The target is a SpoIIAA-like protein from Gemmatimonadota.

Target sequence: MRWTVEFDDARGAAIVRTSGVFDHAAHARMVEDIVSRPEWRPGHPVLFDHRDLDFGDAGYQHMLAAADNHRAHDQQIGAARSALVMKSPADFGRARQFEQMVEGVVRADLAVFTDEDAAWRWLAAGSRAT

Starting binder sequence: MKKEVKKLKKELKKNIDNPEKVIELIEDFIEKVKIENKKEKIYYDYIKAWLFGIKKAVRRGYPEFVKDDVKNLIAFLEEILK

Modelled complex:
Amino acid sequence: MRWTVEFDDARGAAIVRTSGVFDHAAHARMVEDIVSRPEWRPGHPVLFDHRDLDFGDAGYQHMLAAADNHRAHDQQIGAARSALVMKSPADFGRARQFEQMVEGVVRADLAVFTDEDAAWRWLAAGSRAT
Amino acid sequence: MKKEVKKLKKELKKNIDNPEKVIELIEDFIEKVKIENKKEKIYYDYIKAWLFGIKKAVRRGYPEFVKDDVKNLIAFLEEILK
């Protein structure tokens, strides 16, 4: 699993683009990289472009491991609005499962999309706590 | 499962602009569908997670994003029917 991190000043969000094969240990390193960036502050909005990420046979246990990584970094992530952009309906379903696992457990507010423009509109709309 | 999936897809298309009806249709599907194997269990759990996301969008005051969620769910139901 590979990723890039870019901070887009015009949109006020970090853009994280992932590729390769999903791996929960790499997911943890990705989170650590993002929150270590000098531009990052807890609560910073993020777009995760996962359209080039291959989830392979990742299932329930892999999503739990990813949720555990998020919980482990909850203070550094903060109340970040996090838009996840997925390529396929099956990947969308995995992302919804992940979102459900962290709901009420982490401060971040997640939403899942297949349309990048819809994701940007959601990020621009602002966030409320649950 | 495929019969119930075909029916849900048809009803979602008809009601895509009505979030309350969409929620009702998905809840009815979840209550009535029989799961016969591991593959169907995976699909069932994803559809339940979709329902969670749609309900959250309405609760959070973002009903305008429900239509996109339903379009994506319809596409997933079409994948099941292949």

Every structure and effect on binding here is a model's best guess, computed rather than measured.

## Round 1: A75S

A75, on the binder's fourth helix, only grazes the target's P89. Serine is predicted to be tolerated, coming out about level with the parent, the best design so far. It reaches P89 just as lightly, so its hydroxyl probably adds little, and the edit is not kept.

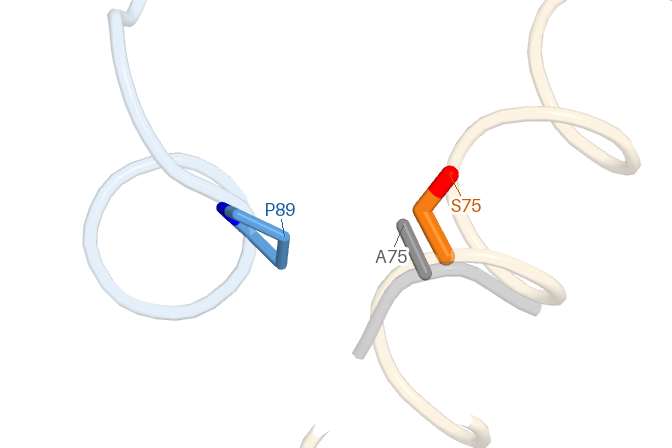
A75S beside target P89, with the old side chain in gray, the new one in orange and the target in blue. Dashes in these pictures mark polar contacts in a single prediction; the discussion ignores those that don't recur across predictions.

## Round 2: Y46E

On the binder's third helix, Y46 lies against target G93, R94 and Q97. Glutamate here is predicted to be severely damaging. The model can no longer place the binder reliably, so there are no new contacts to read. A plausible reason is that a broad ring covers the surface left open by a glycine far better than a charged side chain can.

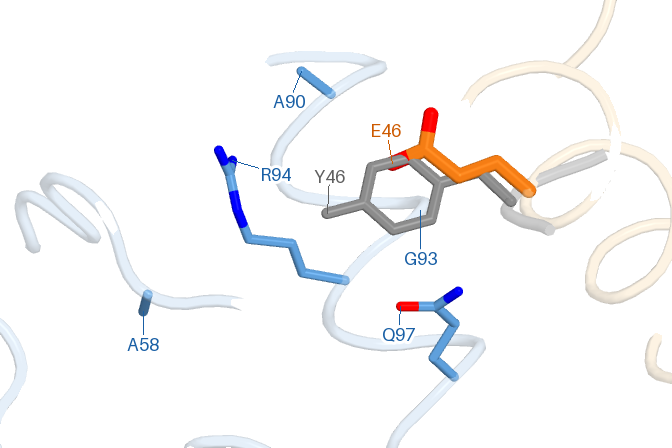
Y46E with target G93, R94 and Q97.

## Round 3: R60H

The binder's R60 forms salt bridges with two acidic target residues, E103 and D109. With histidine, the design comes out behind in the prediction. H60 makes no consistent contact with the target, probably because it is shorter than arginine and mostly uncharged.

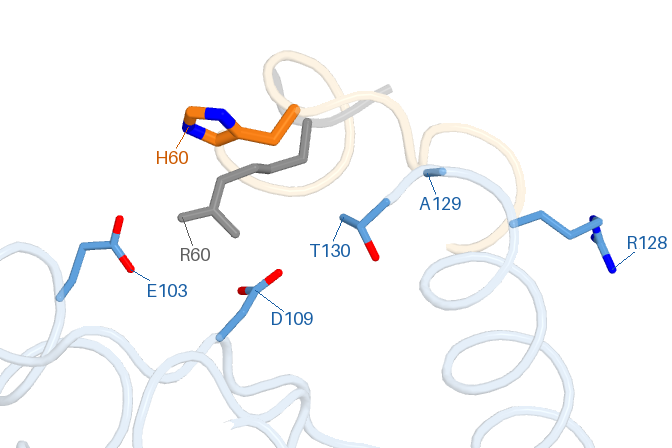
R60H with target E103 and D109.

## Round 4: R60M

The same arginine, paired with target E103 and D109, now becomes methionine. Predicted affinity decreases. M60 merely brushes D109, which suggests that a long, flexible side chain is not enough without the positive charge.

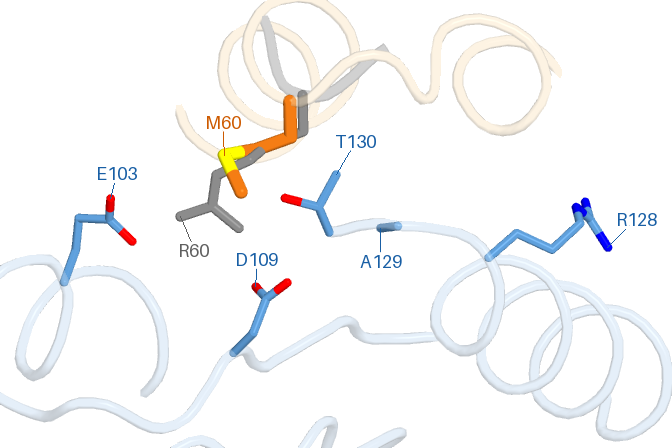
R60M with target E103 and D109.

## Round 5: A49E

The binder's A49 rests its methyl group against target R96. Glutamate is predicted to impair binding greatly, and the binder's placement becomes uncertain. An acid beside an arginine might seem a natural pair, but there may be too little room here to fit the larger side chain and form a salt bridge.

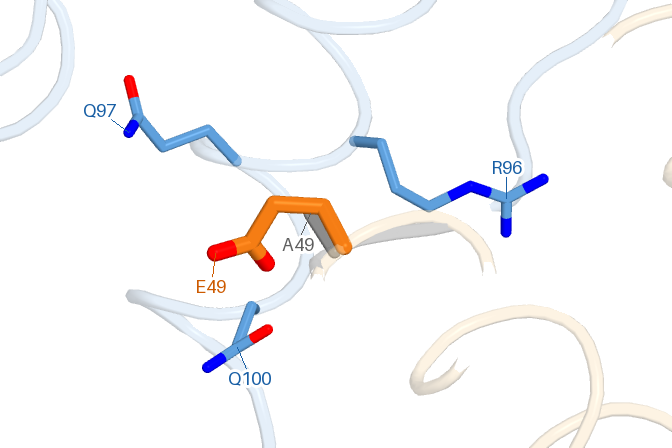
A49E with target R96, Q97 and Q100.

## Round 6: A57F

A57, on the binder's third helix, has no lasting contact with the target. Phenylalanine is predicted to be highly advantageous, and this design becomes the parent.

The new ring settles against target A111 and F113, apparently covering a hydrophobic patch that alanine cannot reach. Target R128 also joins in: it hydrogen bonds to the backbone of binder G61, leans on binder Y62 and forms a salt bridge with binder E64. The gain may come from both the ring and these neighboring contacts.

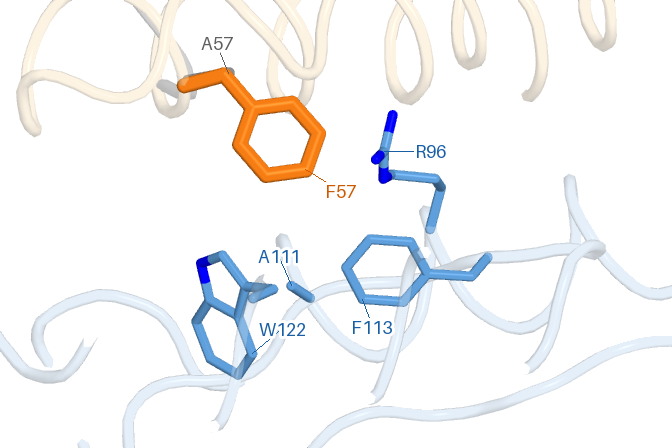
A57F with target R96, A111, F113 and W122.

## Round 7: Y62K

Y62 sits in the loop between the binder's third and fourth helices. It lies against target W122 and R128, and hydrogen bonds to target R81 and the G126 backbone. The lysine variant is inferior by the score.

K62 only skims target A125, and binder G61 and E64 lose their links to target R128. The ring likely helps organize this region, while a positive charge may be unwelcome between two target arginines.

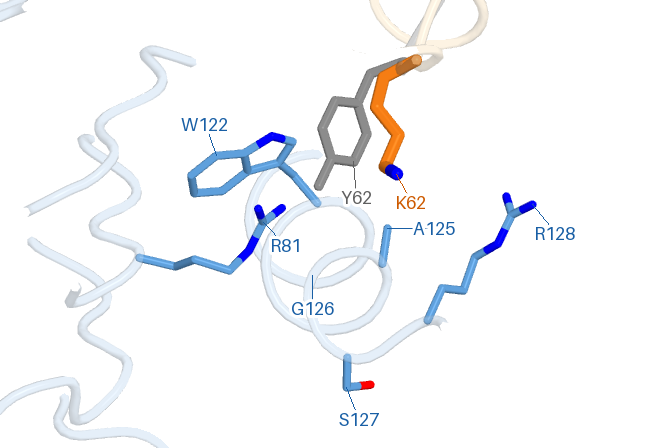
Y62K with target R81, W122, A125, G126 and R128.

## Round 8: F65S

Early in the binder's fourth helix, F65 nestles among target F113, R121 and W122. Predicted affinity decreases sharply with serine.

S65 hardly reaches the two aromatic residues. Binder G61 and Y62 also let go of target R128, and Y62 loses its bond to target G126. A new salt bridge between binder E64 and target R121 appears to be poor compensation for losing a large hydrophobic anchor.

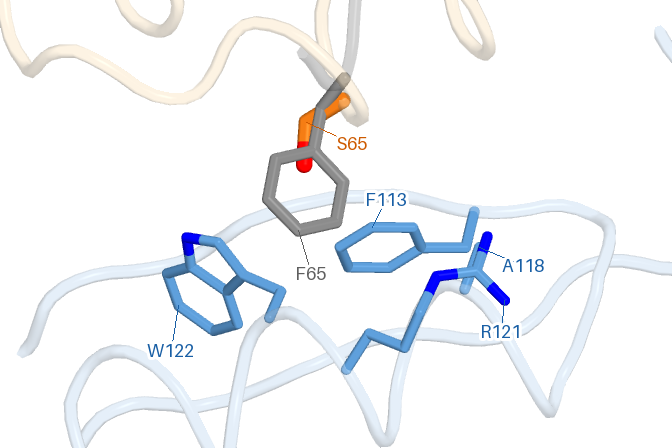
F65S with target F113, A118, R121 and W122.

## Round 9: R60L

Leucine replaces the binder's R60, which still bridges to target E103 and D109. The edit is predicted to impair binding. L60 makes only glancing contact with target D109, R128 and A129, and binder F76 slips off target A90. All three replacements for R60 give up the salt bridges and fall behind, pointing to charge as the likely requirement.

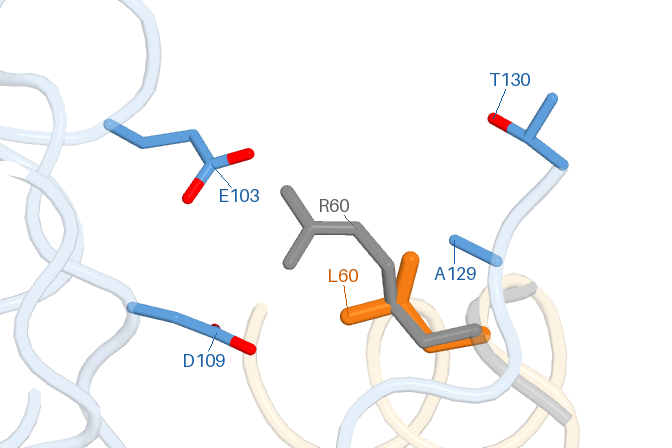
R60L with target E103, D109 and A129.

## Round 10: E79D

Near the binder's C-terminus, E79 touches target P89. Shortening it to aspartate leaves predicted affinity essentially unchanged, and the parent keeps E79. D79 has only faint contact with the proline, so this interaction probably contributes little.

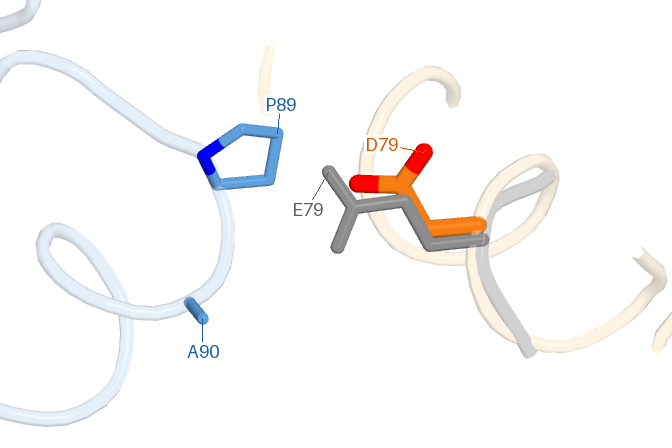
E79D with target P89 and A90.

## Round 11: G53Y

G53, in the binder's third helix, is just within reach of target R96. Tyrosine comes out far behind in the prediction, with no trustworthy arrangement of the complex. Sparse contact need not mean spare room: glycine may be what lets this helix lie so close to the target.

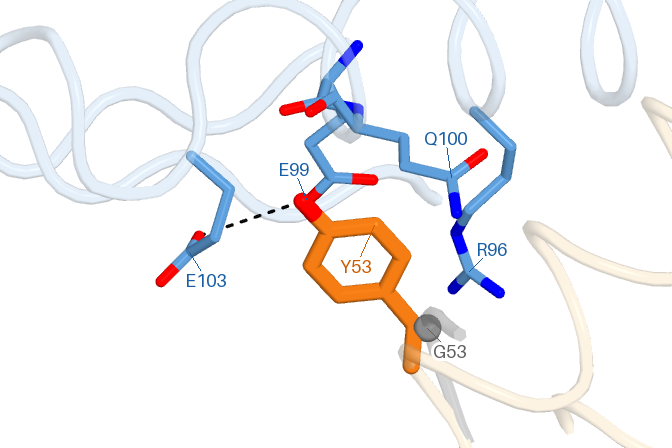
G53Y with target R96, E99, Q100 and E103.

## Round 12: D69L

From the binder's fourth helix, D69 makes a salt bridge to target R96. Leucine is predicted to be very damaging.

L69 still presses against R96, binder F57 gains contact with target W122, and a close approach of like charges between binder D68 and target D115 disappears. These apparent benefits are probably outweighed by the cost of covering R96 while removing its negative partner.

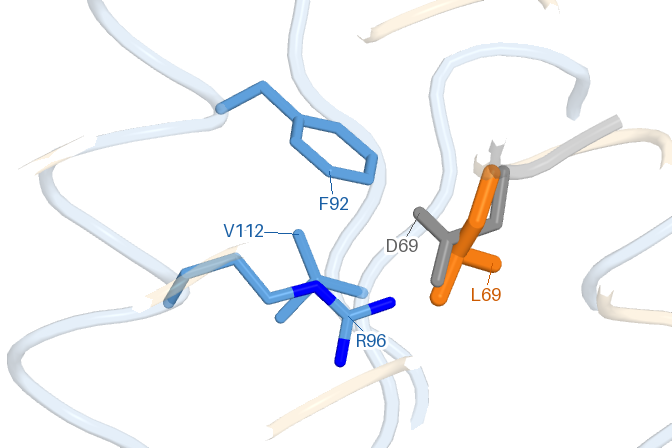
D69L with target F92, R96 and V112.

## Round 13: F52N

The binder's F52 stretches from the third helix across target E99, Q100 and E103. Asparagine is inferior by the score. N52 forms a hydrogen bond to Q100, but this seems to be worth less than the ring's broad contact. Even polar residues have carbon stretches on which a ring can rest.

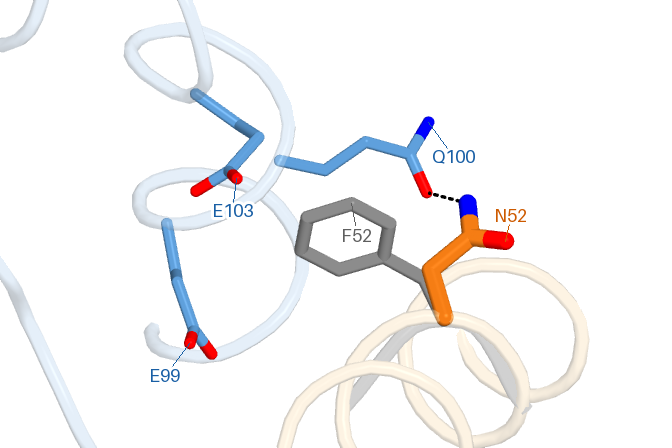
F52N with target E99, Q100 and E103.

## Round 14: F52Q

Glutamine, one carbon longer than asparagine, now replaces the ring of binder F52 over target E99, Q100 and E103. Predicted affinity decreases. Q52 lies against Q100 alone, so both amides suggest that this position benefits from covering more surface.

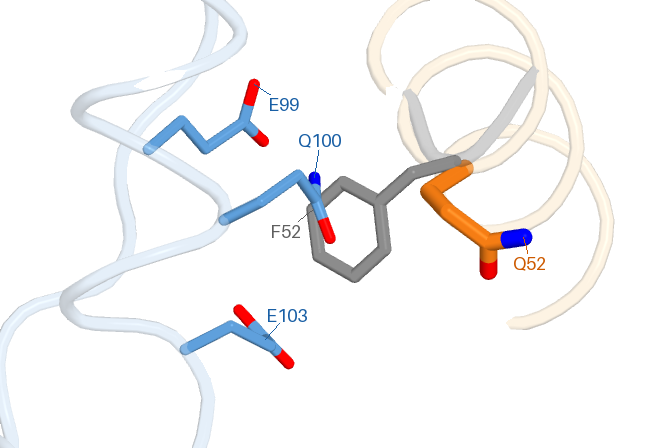
F52Q with target E99, Q100 and E103.

## Round 15: F76M

F76, on the binder's fourth helix, contacts target P89 and A90. Methionine is predicted to improve binding, and the edit joins A57F in the parent. M76 keeps P89 but gives up A90, so the contacts alone do not explain the gain. A flexible side chain may simply fit the proline more comfortably.

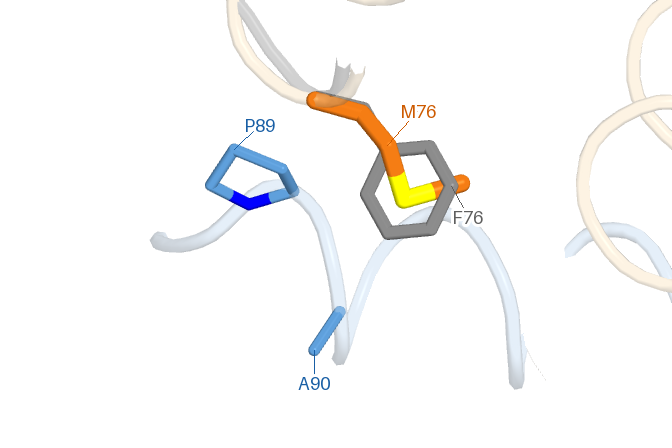
F76M with target P89 and A90.

## Round 16: Y62F

This edit removes the hydroxyl from binder Y62, a residue that touches target W122 and R128 and hydrogen bonds to target R81 and the G126 backbone. It is predicted to be tolerated, with no clear gain, so the parent keeps tyrosine.

F62 loses the hydrogen bonds but sits against target W122, A125 and R128. Taken with the lysine result, this suggests that the ring matters more than the hydroxyl.

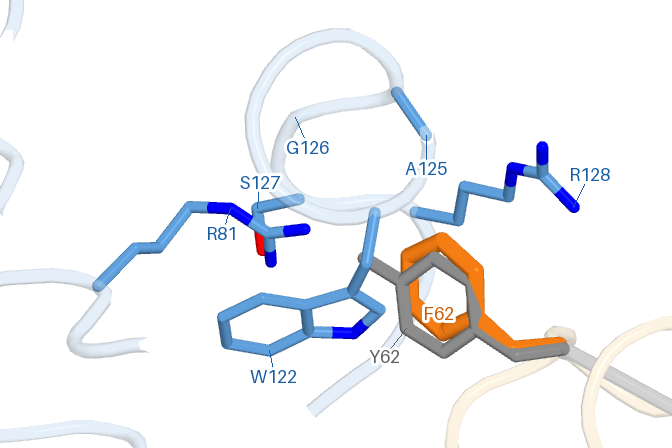
Y62F with target R81, W122, A125, G126 and R128.

## Round 17: N72V

On the binder's fourth helix, N72 touches target F92 and T114 and hydrogen bonds to the threonine. Valine comes out ahead in the prediction and is kept. V72 gives up the hydrogen bond, holds on to both neighbors and adds target P89. A small hydrophobic side chain probably suits this largely nonpolar spot better than an amide, which is costly to strip of water.

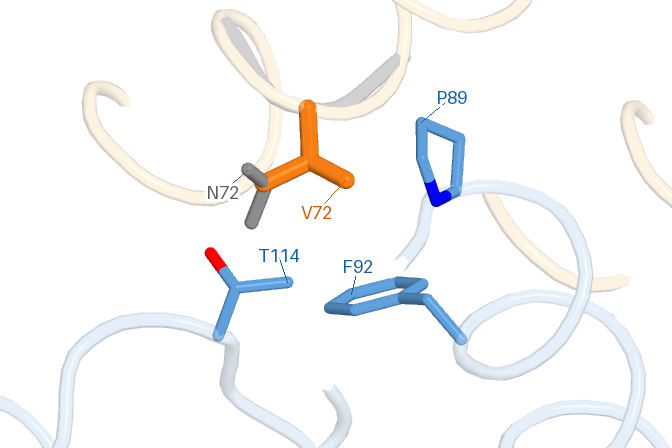
N72V with target P89, F92 and T114.

## What the target wants

The best design overall carries A57F, N72V and F76M. It comes out far ahead of the starting binder in the prediction, and its interface is modelled with confidence.

Final binder sequence: MKKEVKKLKKELKKNIDNPEKVIELIEDFIEKVKIENKKEKIYYDYIKAWLFGIKKFVRRGYPEFVKDDVKVLIAMLEEILK

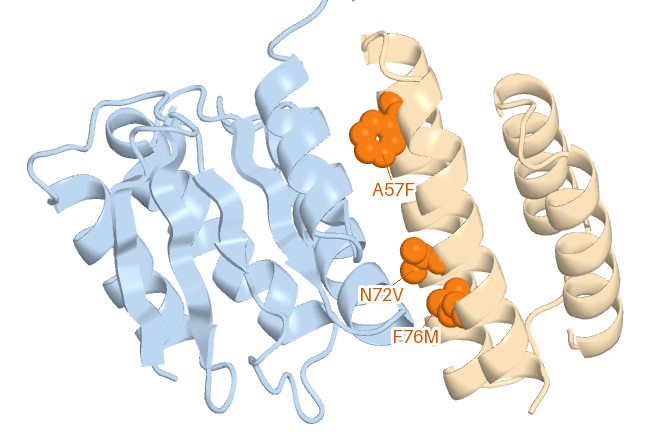
The final complex, with the target in pale blue, the binder in pale orange and the side chains that differ from the start as orange spheres.

The predictions favor aromatic rings at several binder positions: Y46 over target G93, F52 across target E99, Q100 and E103, and F57, F65 and either tyrosine or phenylalanine at 62 around target A111, F113 and W122. Near target P89, they favor valine at binder position 72 and methionine at 76, both nonpolar.

They also favor matched charges, with binder R60 facing target E103 and D109, and binder D69 facing target R96. Binder K56 joins the same acidic patch as R60, and binder W50 lies against target P89, F92 and G93, though neither is tested by an edit.

The changes to avoid, going by the predictions, are trading the rings at 46, 52, 62 or 65 for polar or charged side chains, removing the charges at 60 or 69, and crowding the small residues at 49 and 53. Binder positions 75 and 79 appear more forgiving, at least for conservative edits.